Scientist: The target is an ABC transporter from Bifidobacterium, possibly just one domain of it, and the binder is a nanobody.
Target sequence: MISKIALISERSMRDLVYADDGSGESNIDFLFNMQTPEGRPWPHELTVHVEIRPEKAPNDSEPVFSADVCYAVAFSGEKVSDKLTPEMLADLWPYVRPELVVQLRRYDLSSAILPLSIGFEAGGHR
Starting binder, the first template: QVQLQESGGGLVQPGGSLRLSCAASGRIPSTSSISWFRQAPGKEREFVAVALLAGGVRFYADSVQGRFTVSRDDAKNTVYLQMNSLKPEDTAVYYCAISFRGLAGGEYDYWGQGTQVTVSS

Backbone model:
């Protein structure tokens, strides 16, 4: 599926009101955007946008943590849709999670809010 | 067994709002996800958003970012899709689907029957 992936840019911010006390009372929102830009060395560029808010905060409030990580991506095999699918998210997660761990660590924040896995292999060997 | 029931669809003018519900009955593993998909006539079904039942993790397709919000009620095993700033291109049958394996594999264990959303001026 993924044949090459490389980080090309990153940006993040923490509001000091975000206390990493391990309460687990926060929501984390992810947006994955896959582009097929013309004239670029790789066929796809993936942007992952992340926002963390306290669970009870209004959804339109400012996040207490945000990050953008951008990758160049190439796939092997058959045609790849430019529409994001849940299985693409699961395939990308092992590459995305480590970078998000790094972004959180820069601000002395725990990575506990990040799931270790968001996909499990289908089939008879569960 | 699990059953999924969507509700909340309807006719709305551009710029309007609707809230869809997806209620899951039966035993649901903590590793489960509940996803929203939509399909317009003559088009392929497309992913809209997903909520993982464990933790507060939510993923969104770019086409709906900033306009749609997924929330959940853990006590009721219900996931909501709040749709704001609706556009005619959001017209579709909206489906929820559950996977007991998170986001793996592109296969879903159960699907709802769908609810029609029509955005028309």
């Amino acid at each position: 599926m993924i044949s090459k992936i490389a980080l090309i840019s990153e940006r993040s911010m923490r509001d000091l009101v975000y206390a990493d006390d391990g309460s687990g009372e926060s929501n984390i929102d992810f947006l994955f955007n896959m582009q097929t830009p013309e004239g670029r060395p790789w066929p796809h560029e993936l942007t992952v946008h992340v926002e963390i808010r306290p669970e009870k905060a209004p959804n339109d409030s400012e996040p207490v943590f945000s990050a953008d990580v951008c990758y160049a991506v190439a796939f092997s095999g058959e045609k790849v849709s430019d529409k994001l699918t849940p299985e693409m998210l699961a395939d990308l997660w092992p590459y995305v999670r480590p970078e998000l761990v790094v972004q959180l660590r820069r601000y002395d924040l725990s990575s506990a809010i990040l799931p270790l896995s968001i996909g499990f292999e289908a089939g008879g060997h569960r | 067994q699990v059953q999924l029931q969507e509700s909340g669809g309807g006719l709305v003018q551009p710029g309007g709002s609707l809230r869809l519900s997806c209620a899951a009955s039966g035993r649901i593993p903590s590793t489960s996800s509940i996803s929203w998909f939509r399909q317009a006539p003559g088009k392929e079904r497309e992913f809209v958003a997903v909520a993982l039942l464990a933790g507060g993790v939510r993923f969104y397709a770019d086409s709906v970012q900033g306009r749609f919000t997924v929330s959940r009620d853990d006590a009721k095993n219900t996931v909501y899709l709040q749709m704001n700033s609706l556009k005619p291109e959001d017209t579709a049958v909206y489906y929820c689907a559950i996977s007991f394996r998170g986001l793996a594999g592109g296969e879903y264990d159960y699907w709802g029957q769908g609810t029609q959303v029509t955005v028309s001026s």
Every structure here is modelled, and every effect on binding comes from a computed score, not a laboratory measurement.

Scientist: Residues are counted straight along each chain. The first candidate carries F59R + R101M + G105E. In the template, F59 in CDR2 sits among the target's F30, F32, L89, W93 and I118. R101 in CDR3 contacts the target's F120 and A122 and makes a backbone-to-backbone hydrogen bond with F120. G105, also in CDR3, only grazes the target's E87. How does the triple change fare?

Colleague: It ranks worse than the template, so the starting design stays. The model gives no pose clear enough to read new contacts from. One likely factor is that F59R puts a positive charge where a greasy ring was surrounded by mostly greasy target residues. With three mutations together, though, the blame can't be divided.

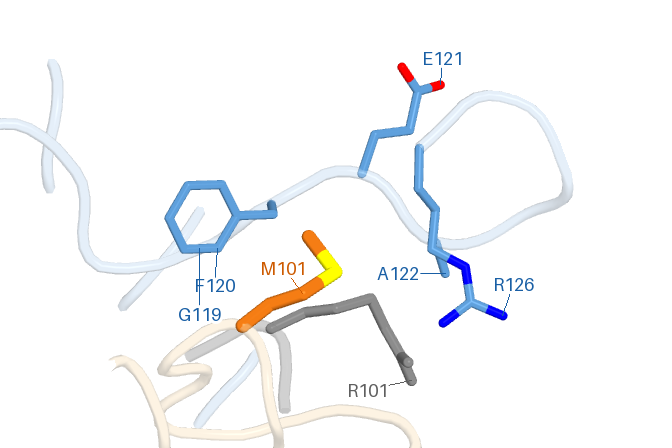
Close-up of R101M laid onto the template's pose, with the old side chain gray, the new one orange and target residues including G119, F120 and A122 blue. Each close-up shows one of several predicted models, with close polar atoms joined by dashes; a bond that most other predictions lack is treated as absent in the text.

Scientist: Next is V57S, a single mutation in CDR2. V57 touches I28, F30 and P115 of the target. What happens when that small greasy side chain becomes a small polar one?

Colleague: The candidate ranks better and is expected to enhance affinity, so S57 is carried forward in the template. S57 itself keeps only the contact with the target's P115, while the binder's neighboring L52 now reaches P115 as well. That gain at L52 may help, but the contacts don't fully explain the result, since position 57 itself touches less than before.

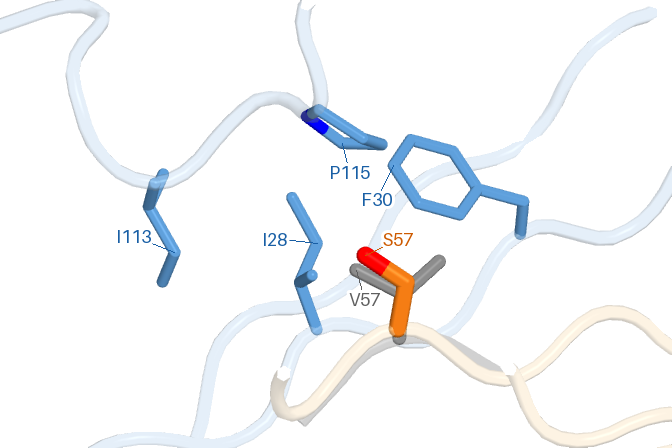
Close-up of V57S beside target residues I28, F30, I113 and P115.

Scientist: On that template, consider R58T. R58, also in CDR2, lies against the target's N27, forms a salt bridge with D29, and makes backbone hydrogen bonds with I28 and F30. Threonine is shorter and uncharged. Where does this candidate land?

Colleague: Far below the template, which stays as it is. The mutation is expected to reduce affinity sharply. No trustworthy pose comes with it, so the fate of the backbone hydrogen bonds is unknown. What is certain is that threonine has no positive charge to pair with the target's D29, and that is the probable reason.

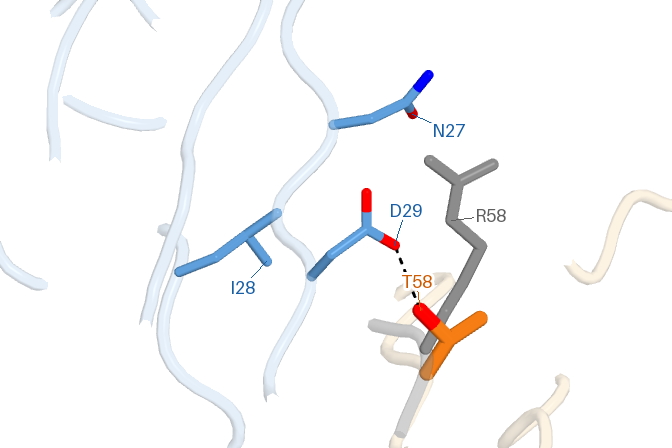
Close-up of R58T beside target residues N27, I28 and D29.

Scientist: Now a triple: S35D + L52Y + G106N. S35 in CDR1 makes slight contact with the target's P86, and G106 in CDR3 does the same with E87. L52 in CDR2 is more engaged, resting against P115 and I118. How does this one rank?

Colleague: Far worse, and the template doesn't change. The new arrangement can't be read with any confidence. L52Y swaps a compact greasy side chain for a bulkier one with a polar group, and S35D adds a negative charge. Either could hurt, but this candidate can't say which mutation matters most.

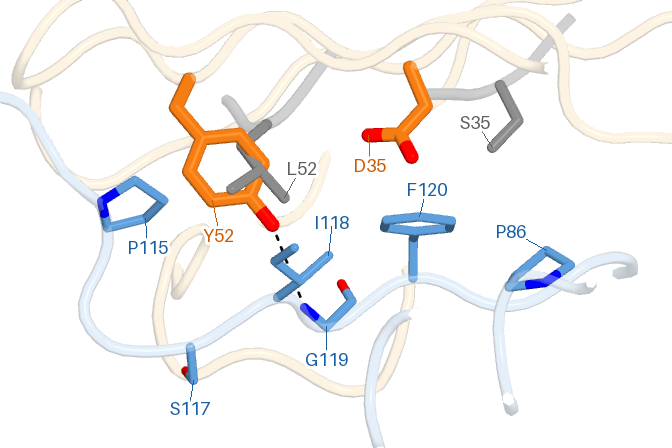
Close-up of L52Y and S35D near target residues P86, P115 and I118.

Scientist: F59Y comes alone. F59 still sits among the target's F30, F32, L89, W93 and I118, and tyrosine keeps the aromatic ring while adding a hydroxyl. Is that enough of a change to matter?

Colleague: By the prediction, very much so. F59Y ranks far worse, and F59 stays in the template. The model offers no dependable pose for Y59. The likely reason is polarity: the added hydroxyl has to be accommodated among mainly greasy target residues.

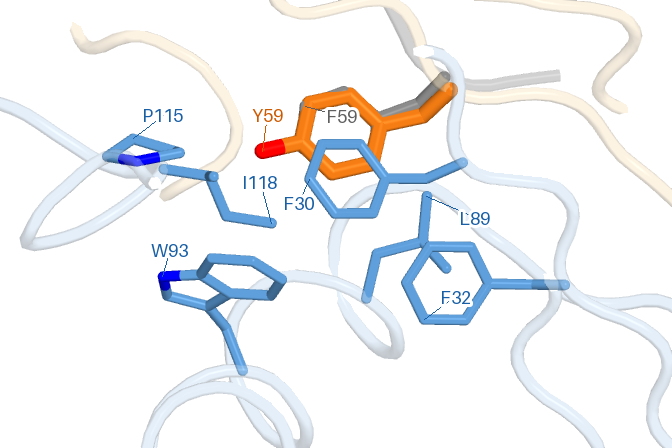
Close-up of F59Y beside target residues F30, F32, L89, W93 and I118.

Scientist: Next, G102R in CDR3. G102 has no side chain and makes only light contact with the target's I118 and F120. Arginine brings length and a positive charge. What does the prediction say?

Colleague: G102R is expected to reduce affinity by a wide margin, so the template keeps its glycine. The pose does show new bonds: the R102 side chain hydrogen-bonds to the backbone of the target's S117, and the binder's L103 gains a backbone hydrogen bond with F120. But L52 loses its contact with the target's I118. A plausible reading is that the large side chain disturbs the greasy contacts nearby, and the added hydrogen bonds don't make up for it.

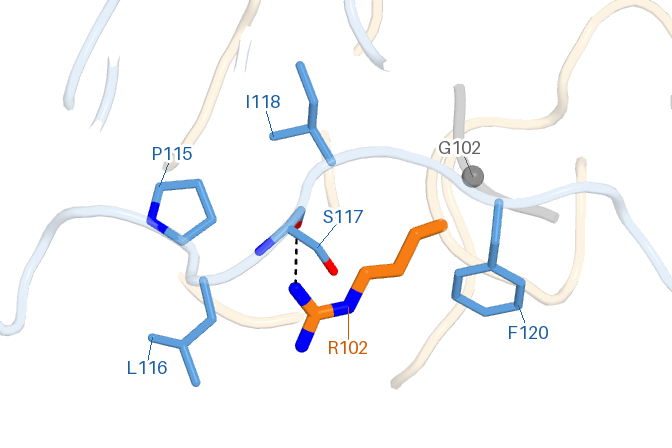
Close-up of G102R beside target residues S117, I118 and F120.

Scientist: A different glycine now: G106M. G106, further along CDR3, just skims the target's E87. Methionine is long, flexible and greasy. Better or worse?

Colleague: Worse, though not drastically, and the template is unchanged. M106 does find partners, lying against the target's P86 and E87. Elsewhere, L52 lets go of I118 and L103 lets go of L89, while the binder's D62 trades its hydrogen bond with the target's N33 for one to the backbone of M34. The extra bulk probably costs more in established greasy contacts than it earns.

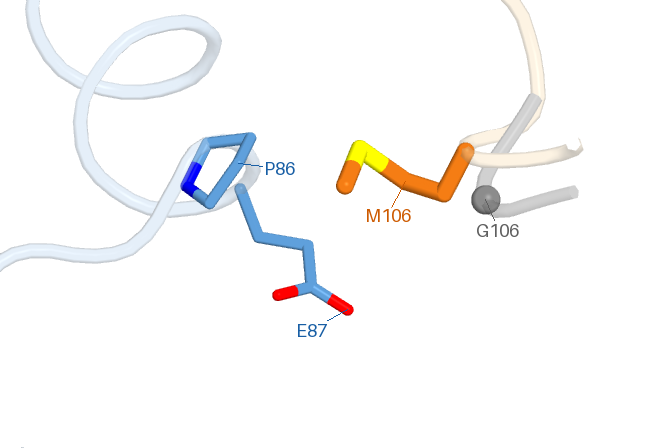
Close-up of G106M beside target residues P86 and E87, with the old binder laid onto the new pose.

Scientist: Another triple: T31G + G56R + S57T. T31 in CDR1 touches the target's F120. G56 in CDR2 makes a backbone hydrogen bond with I28, and S57 touches P115. What becomes of the combination?

Colleague: It ranks worse, and none of the three mutations is kept. Some of the new contacts look attractive. R56 keeps the backbone hydrogen bond with the target's I28, touches N27 and forms a salt bridge with E55, while T57 reaches I28, F30 and P115. Against that, G31 no longer holds F120, L52 loses P115, Y60 loses its hydrogen bond to D29, and R101 loses A122. The losses may outweigh the gains, but the candidate doesn't show which mutation is responsible.

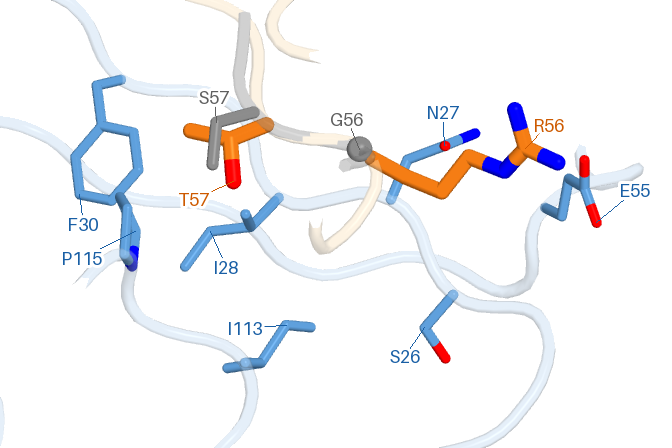
Close-up of G56R and S57T near target residues N27, I28, F30, E55 and P115.

Scientist: L52A takes position 52 by itself. L52 rests against the target's P115 and I118, and alanine keeps the greasy character but loses most of the size. How does it do?

Colleague: It falls far below the template, so L52 remains. A52 makes no lasting contact with the target, and the whole pose shifts: F47 and L103 both lose the target's L89, and R101 loses A122. Alanine is probably just too small to fill the space leucine occupied.

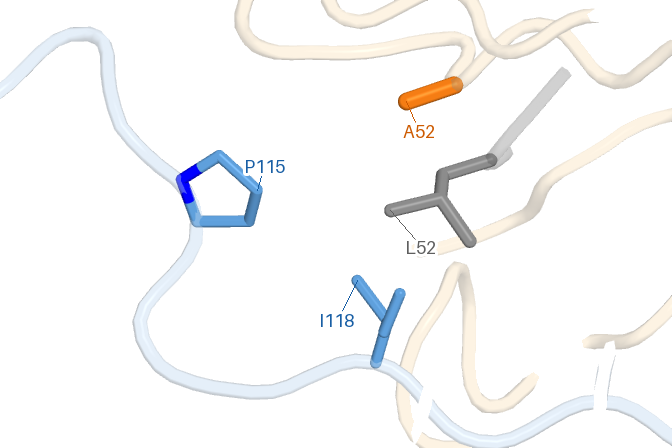
Close-up of L52A beside target residues P115 and I118.

Scientist: Back to position 57 with S57F. The serine touches only the target's P115. Phenylalanine is large, aromatic and greasy. What does the prediction make of it?

Colleague: S57F ranks far worse, and S57 stays. The new ring does touch more of the target, namely F30, W93 and P115. Yet the binder shifts, F47 loses L84 and L89, and L52 loses I118, with only a backbone hydrogen bond between L103 and the target's G119 gained. The ring's bulk seems to be paid for by contacts lost elsewhere.

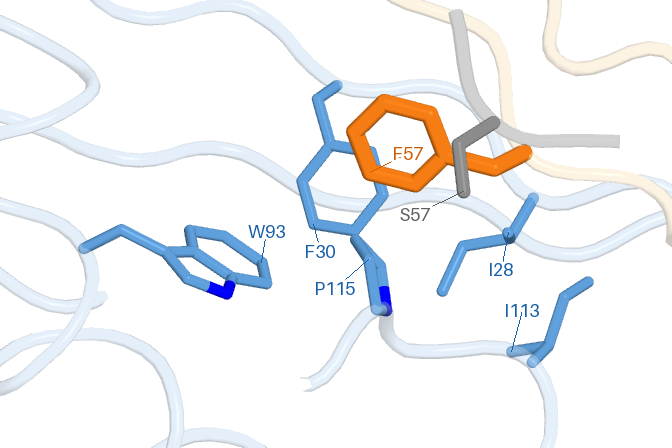
Close-up of S57F beside target residues F30, W93, I113 and P115.

Scientist: R101Y is next, a single mutation in CDR3. R101 contacts the target's A122 and shares a backbone hydrogen bond with F120. Does tyrosine serve as well there?

Colleague: Not according to the prediction: R101Y ranks worse, and the template keeps arginine. The pose moves, the hydrogen bond with F120 is gone, and Y101 has only faint contact with the target's I118 and G119. That bond belonged to the backbone, so its loss probably reflects the shifted pose more than the missing arginine side chain.

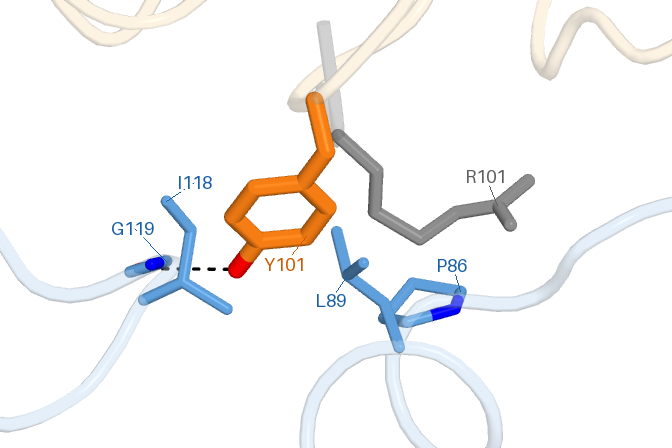
Close-up of R101Y near target residues I118 and G119, with the old binder laid onto the new pose.

Scientist: Now A54G + L103I + A104G. A54 in CDR2 has no lasting contact with the target. L103 in CDR3 sits against P86, L89 and I118 and makes a backbone hydrogen bond with I118, while A104 touches G119. How does this set compare?

Colleague: It ranks better, and all three mutations enter the template. I103 repeats every contact L103 had, including the backbone hydrogen bond. G104 moves to light contact with the target's P86, E87 and A90, G54 still touches nothing steadily, and D62 loses its hydrogen bond to N33. The contacts don't explain the gain, and the three mutations can't be credited separately.

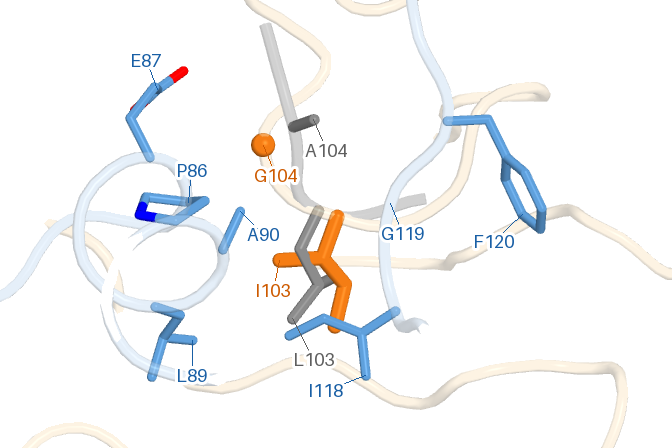
Close-up of L103I and A104G near target residues P86, L89, I118 and G119.

Scientist: On the updated template, take T31A + F59Y + R101K. T31 touches the target's F120, F59 keeps its five partners, F30, F32, L89, W93 and I118, and R101 holds its backbone hydrogen bond with F120. What is the verdict?

Colleague: The candidate ranks far worse, so nothing is carried forward. This time Y59 can be seen: it stays near the target's F30, F32 and I118 but loses L89 and W93. A31 drops F120, K101 has only slight contact with G119 and F120, L52 loses I118, and I103 swaps its contact with L89 for a backbone hydrogen bond with G119. F59Y also ranked far worse alone, so its added polarity is a likely contributor, though the shares of the other two remain unknown.

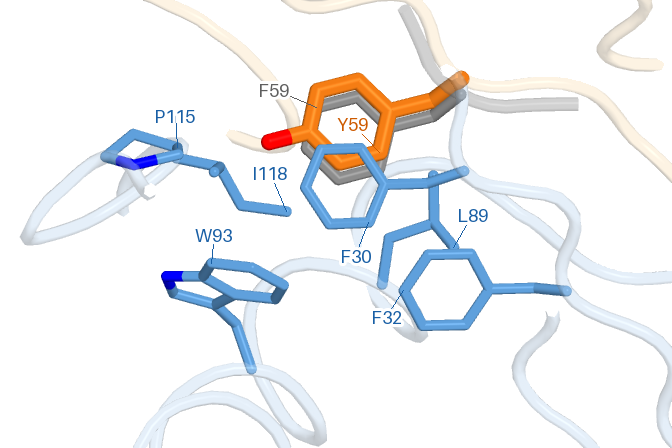
Close-up of F59Y beside target residues F30, F32, L89, W93 and I118.

Scientist: Another set touches neighboring positions: T31V + R58Y + F59I. T31 meets the target's F120. R58 has its salt bridge with D29, its contact with N27 and its backbone hydrogen bonds with I28 and F30. F59 is still surrounded by F30, F32, L89, W93 and I118. How does it come out?

Colleague: Far worse, leaving the template as it was. The model doesn't settle on a pose worth interpreting. R58Y gives up the positive charge facing the target's D29, and F59I gives up an aromatic ring. Both losses plausibly hurt, but they arrive together.

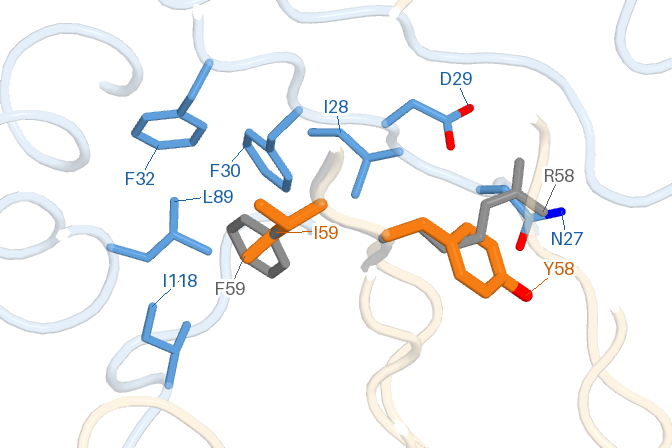
Close-up of F59I and R58Y laid onto the template's pose, near target residues N27, D29, F30, F32 and L89.

Scientist: F59A then tests the size question at position 59 alone. The ring's partners are still the target's F30, F32, L89, W93 and I118. What remains with alanine?

Colleague: Too little, it seems. F59A is expected to reduce affinity severely, and F59 stays. No reliable pose is available, but alanine is far smaller than phenylalanine and probably can't fill the same greasy site.

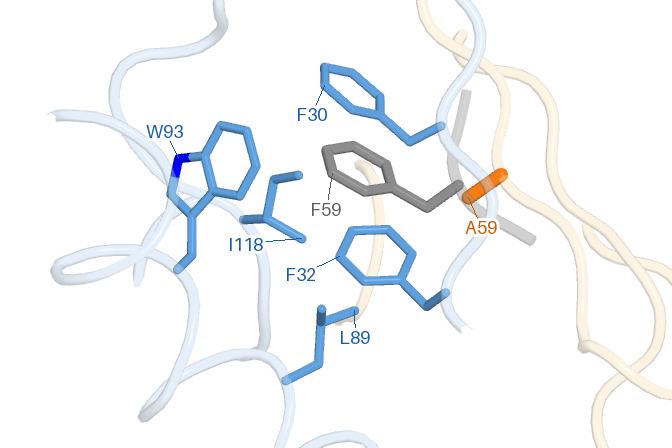
Close-up of F59A beside target residues F30, F32, L89, W93 and I118.

Scientist: Next is G56Q + R58Y + G105Y. G56 makes its backbone hydrogen bond with the target's I28, R58 keeps the partners already described, including the salt bridge with D29, and G105 lightly touches F120 and A122. Where does this candidate rank?

Colleague: Far below the template, which again stands. The pose is readable here. Q56 preserves the backbone hydrogen bond, and Y105 reaches the target's E87. Y58 still touches N27 and keeps both backbone hydrogen bonds, but the salt bridge with D29 is gone. Losing that charge pair is the likeliest harm, in line with R58T, although the other two mutations may contribute.

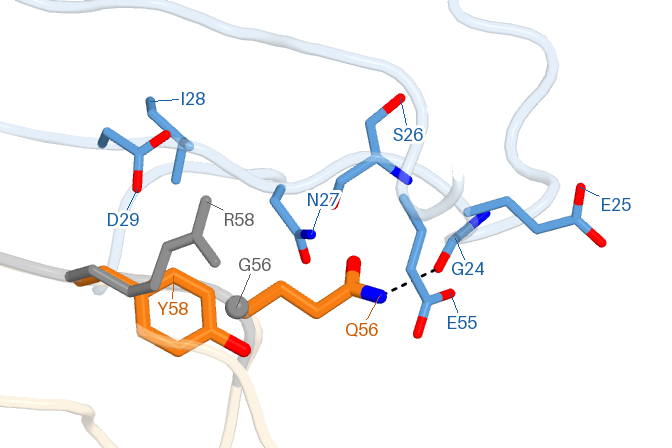
Close-up of R58Y and G56Q near target residues N27, I28, D29 and E55.

Scientist: Position 57 again, with S57Y. Serine touches only the target's P115. Tyrosine is about as large as phenylalanine but carries a hydroxyl. Does that difference count?

Colleague: It appears to. S57Y ranks better, is expected to enhance affinity, and becomes part of the template. Y57 spreads over the target's I28, F30, I113, L114 and P115, and its side chain hydrogen-bonds to the backbone of I113. L52 gives up P115 but keeps I118. The hydroxyl's hydrogen bond is a likely reason tyrosine succeeds in the prediction where phenylalanine doesn't.

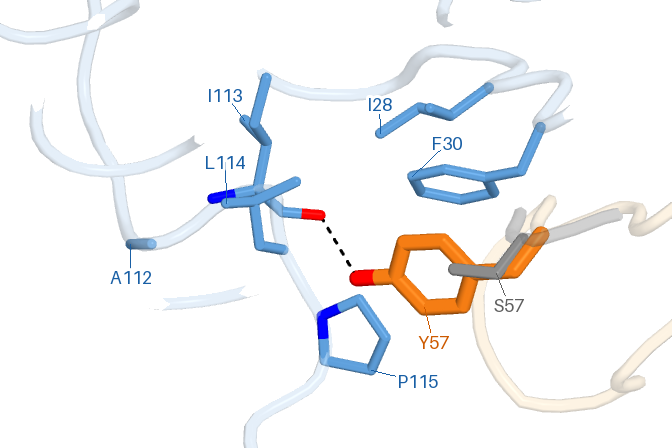
Close-up of S57Y beside target residues I28, F30, I113, L114 and P115.

Scientist: Which design is the best overall, and how far has it come?

Colleague: The template with Y57 is the best. It differs from the start by A54G + V57Y + L103I + A104G and ranks far better, with a confidently modelled interface. Whether it truly binds remains unknown.
Final binder: QVQLQESGGGLVQPGGSLRLSCAASGRIPSTSSISWFRQAPGKEREFVAVALLGGGYRFYADSVQGRFTVSRDDAKNTVYLQMNSLKPEDTAVYYCAISFRGIGGGEYDYWGQGTQVTVSS

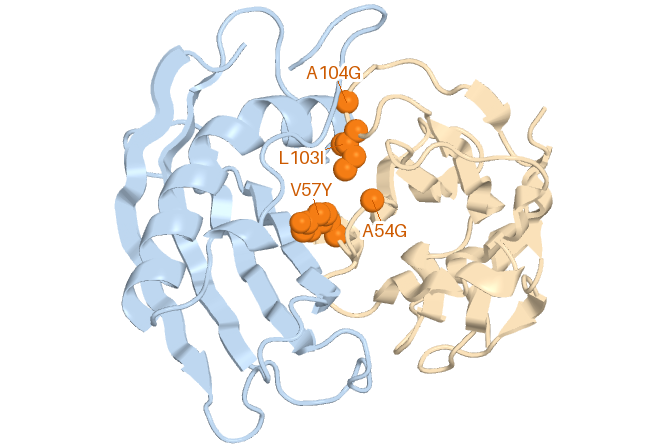
The whole final complex, with the target pale blue, the binder pale orange and the side chains that differ from the start shown as orange spheres.

Scientist: So what does this target want from a binder?

Colleague: The predictions favor a large, purely greasy aromatic at position 59, set among the target's F30, F32, L89, W93 and I118. Tyrosine and alanine each rank far worse there alone, and arginine and isoleucine appear only in losing combinations. Position 58 favors arginine, whose positive charge pairs with the target's D29: threonine alone ranks far worse, and both sets containing tyrosine do too.

Scientist: And the rest of CDR2?

Colleague: Position 52 favors leucine, a mid-sized greasy side chain against I118. Alanine is too small by this account, while tyrosine was seen only in a mixture. Position 57 favors tyrosine, which combines broad contact with a hydrogen bond to the backbone of I113. Size alone isn't the lesson, since serine outranks valine and phenylalanine ranks far below serine.

Scientist: What about CDR3, and what should be avoided?

Colleague: Keep glycine at 102 and 106, where arginine and methionine each rank worse despite making new contacts. Arginine is favored over tyrosine at 101, where the steady contact is a backbone hydrogen bond with F120. Isoleucine at 103 suits the greasy patch of P86, L89 and I118, but its benefit can't be separated from A54G and A104G. Changes at 31, 56 and 105 came only in losing groups, so those positions stay open. Above all, avoid putting charge or extra polarity into the greasy site around F59, giving up the positive charge facing D29, or counting a new contact as a gain before checking what the rest of the interface loses.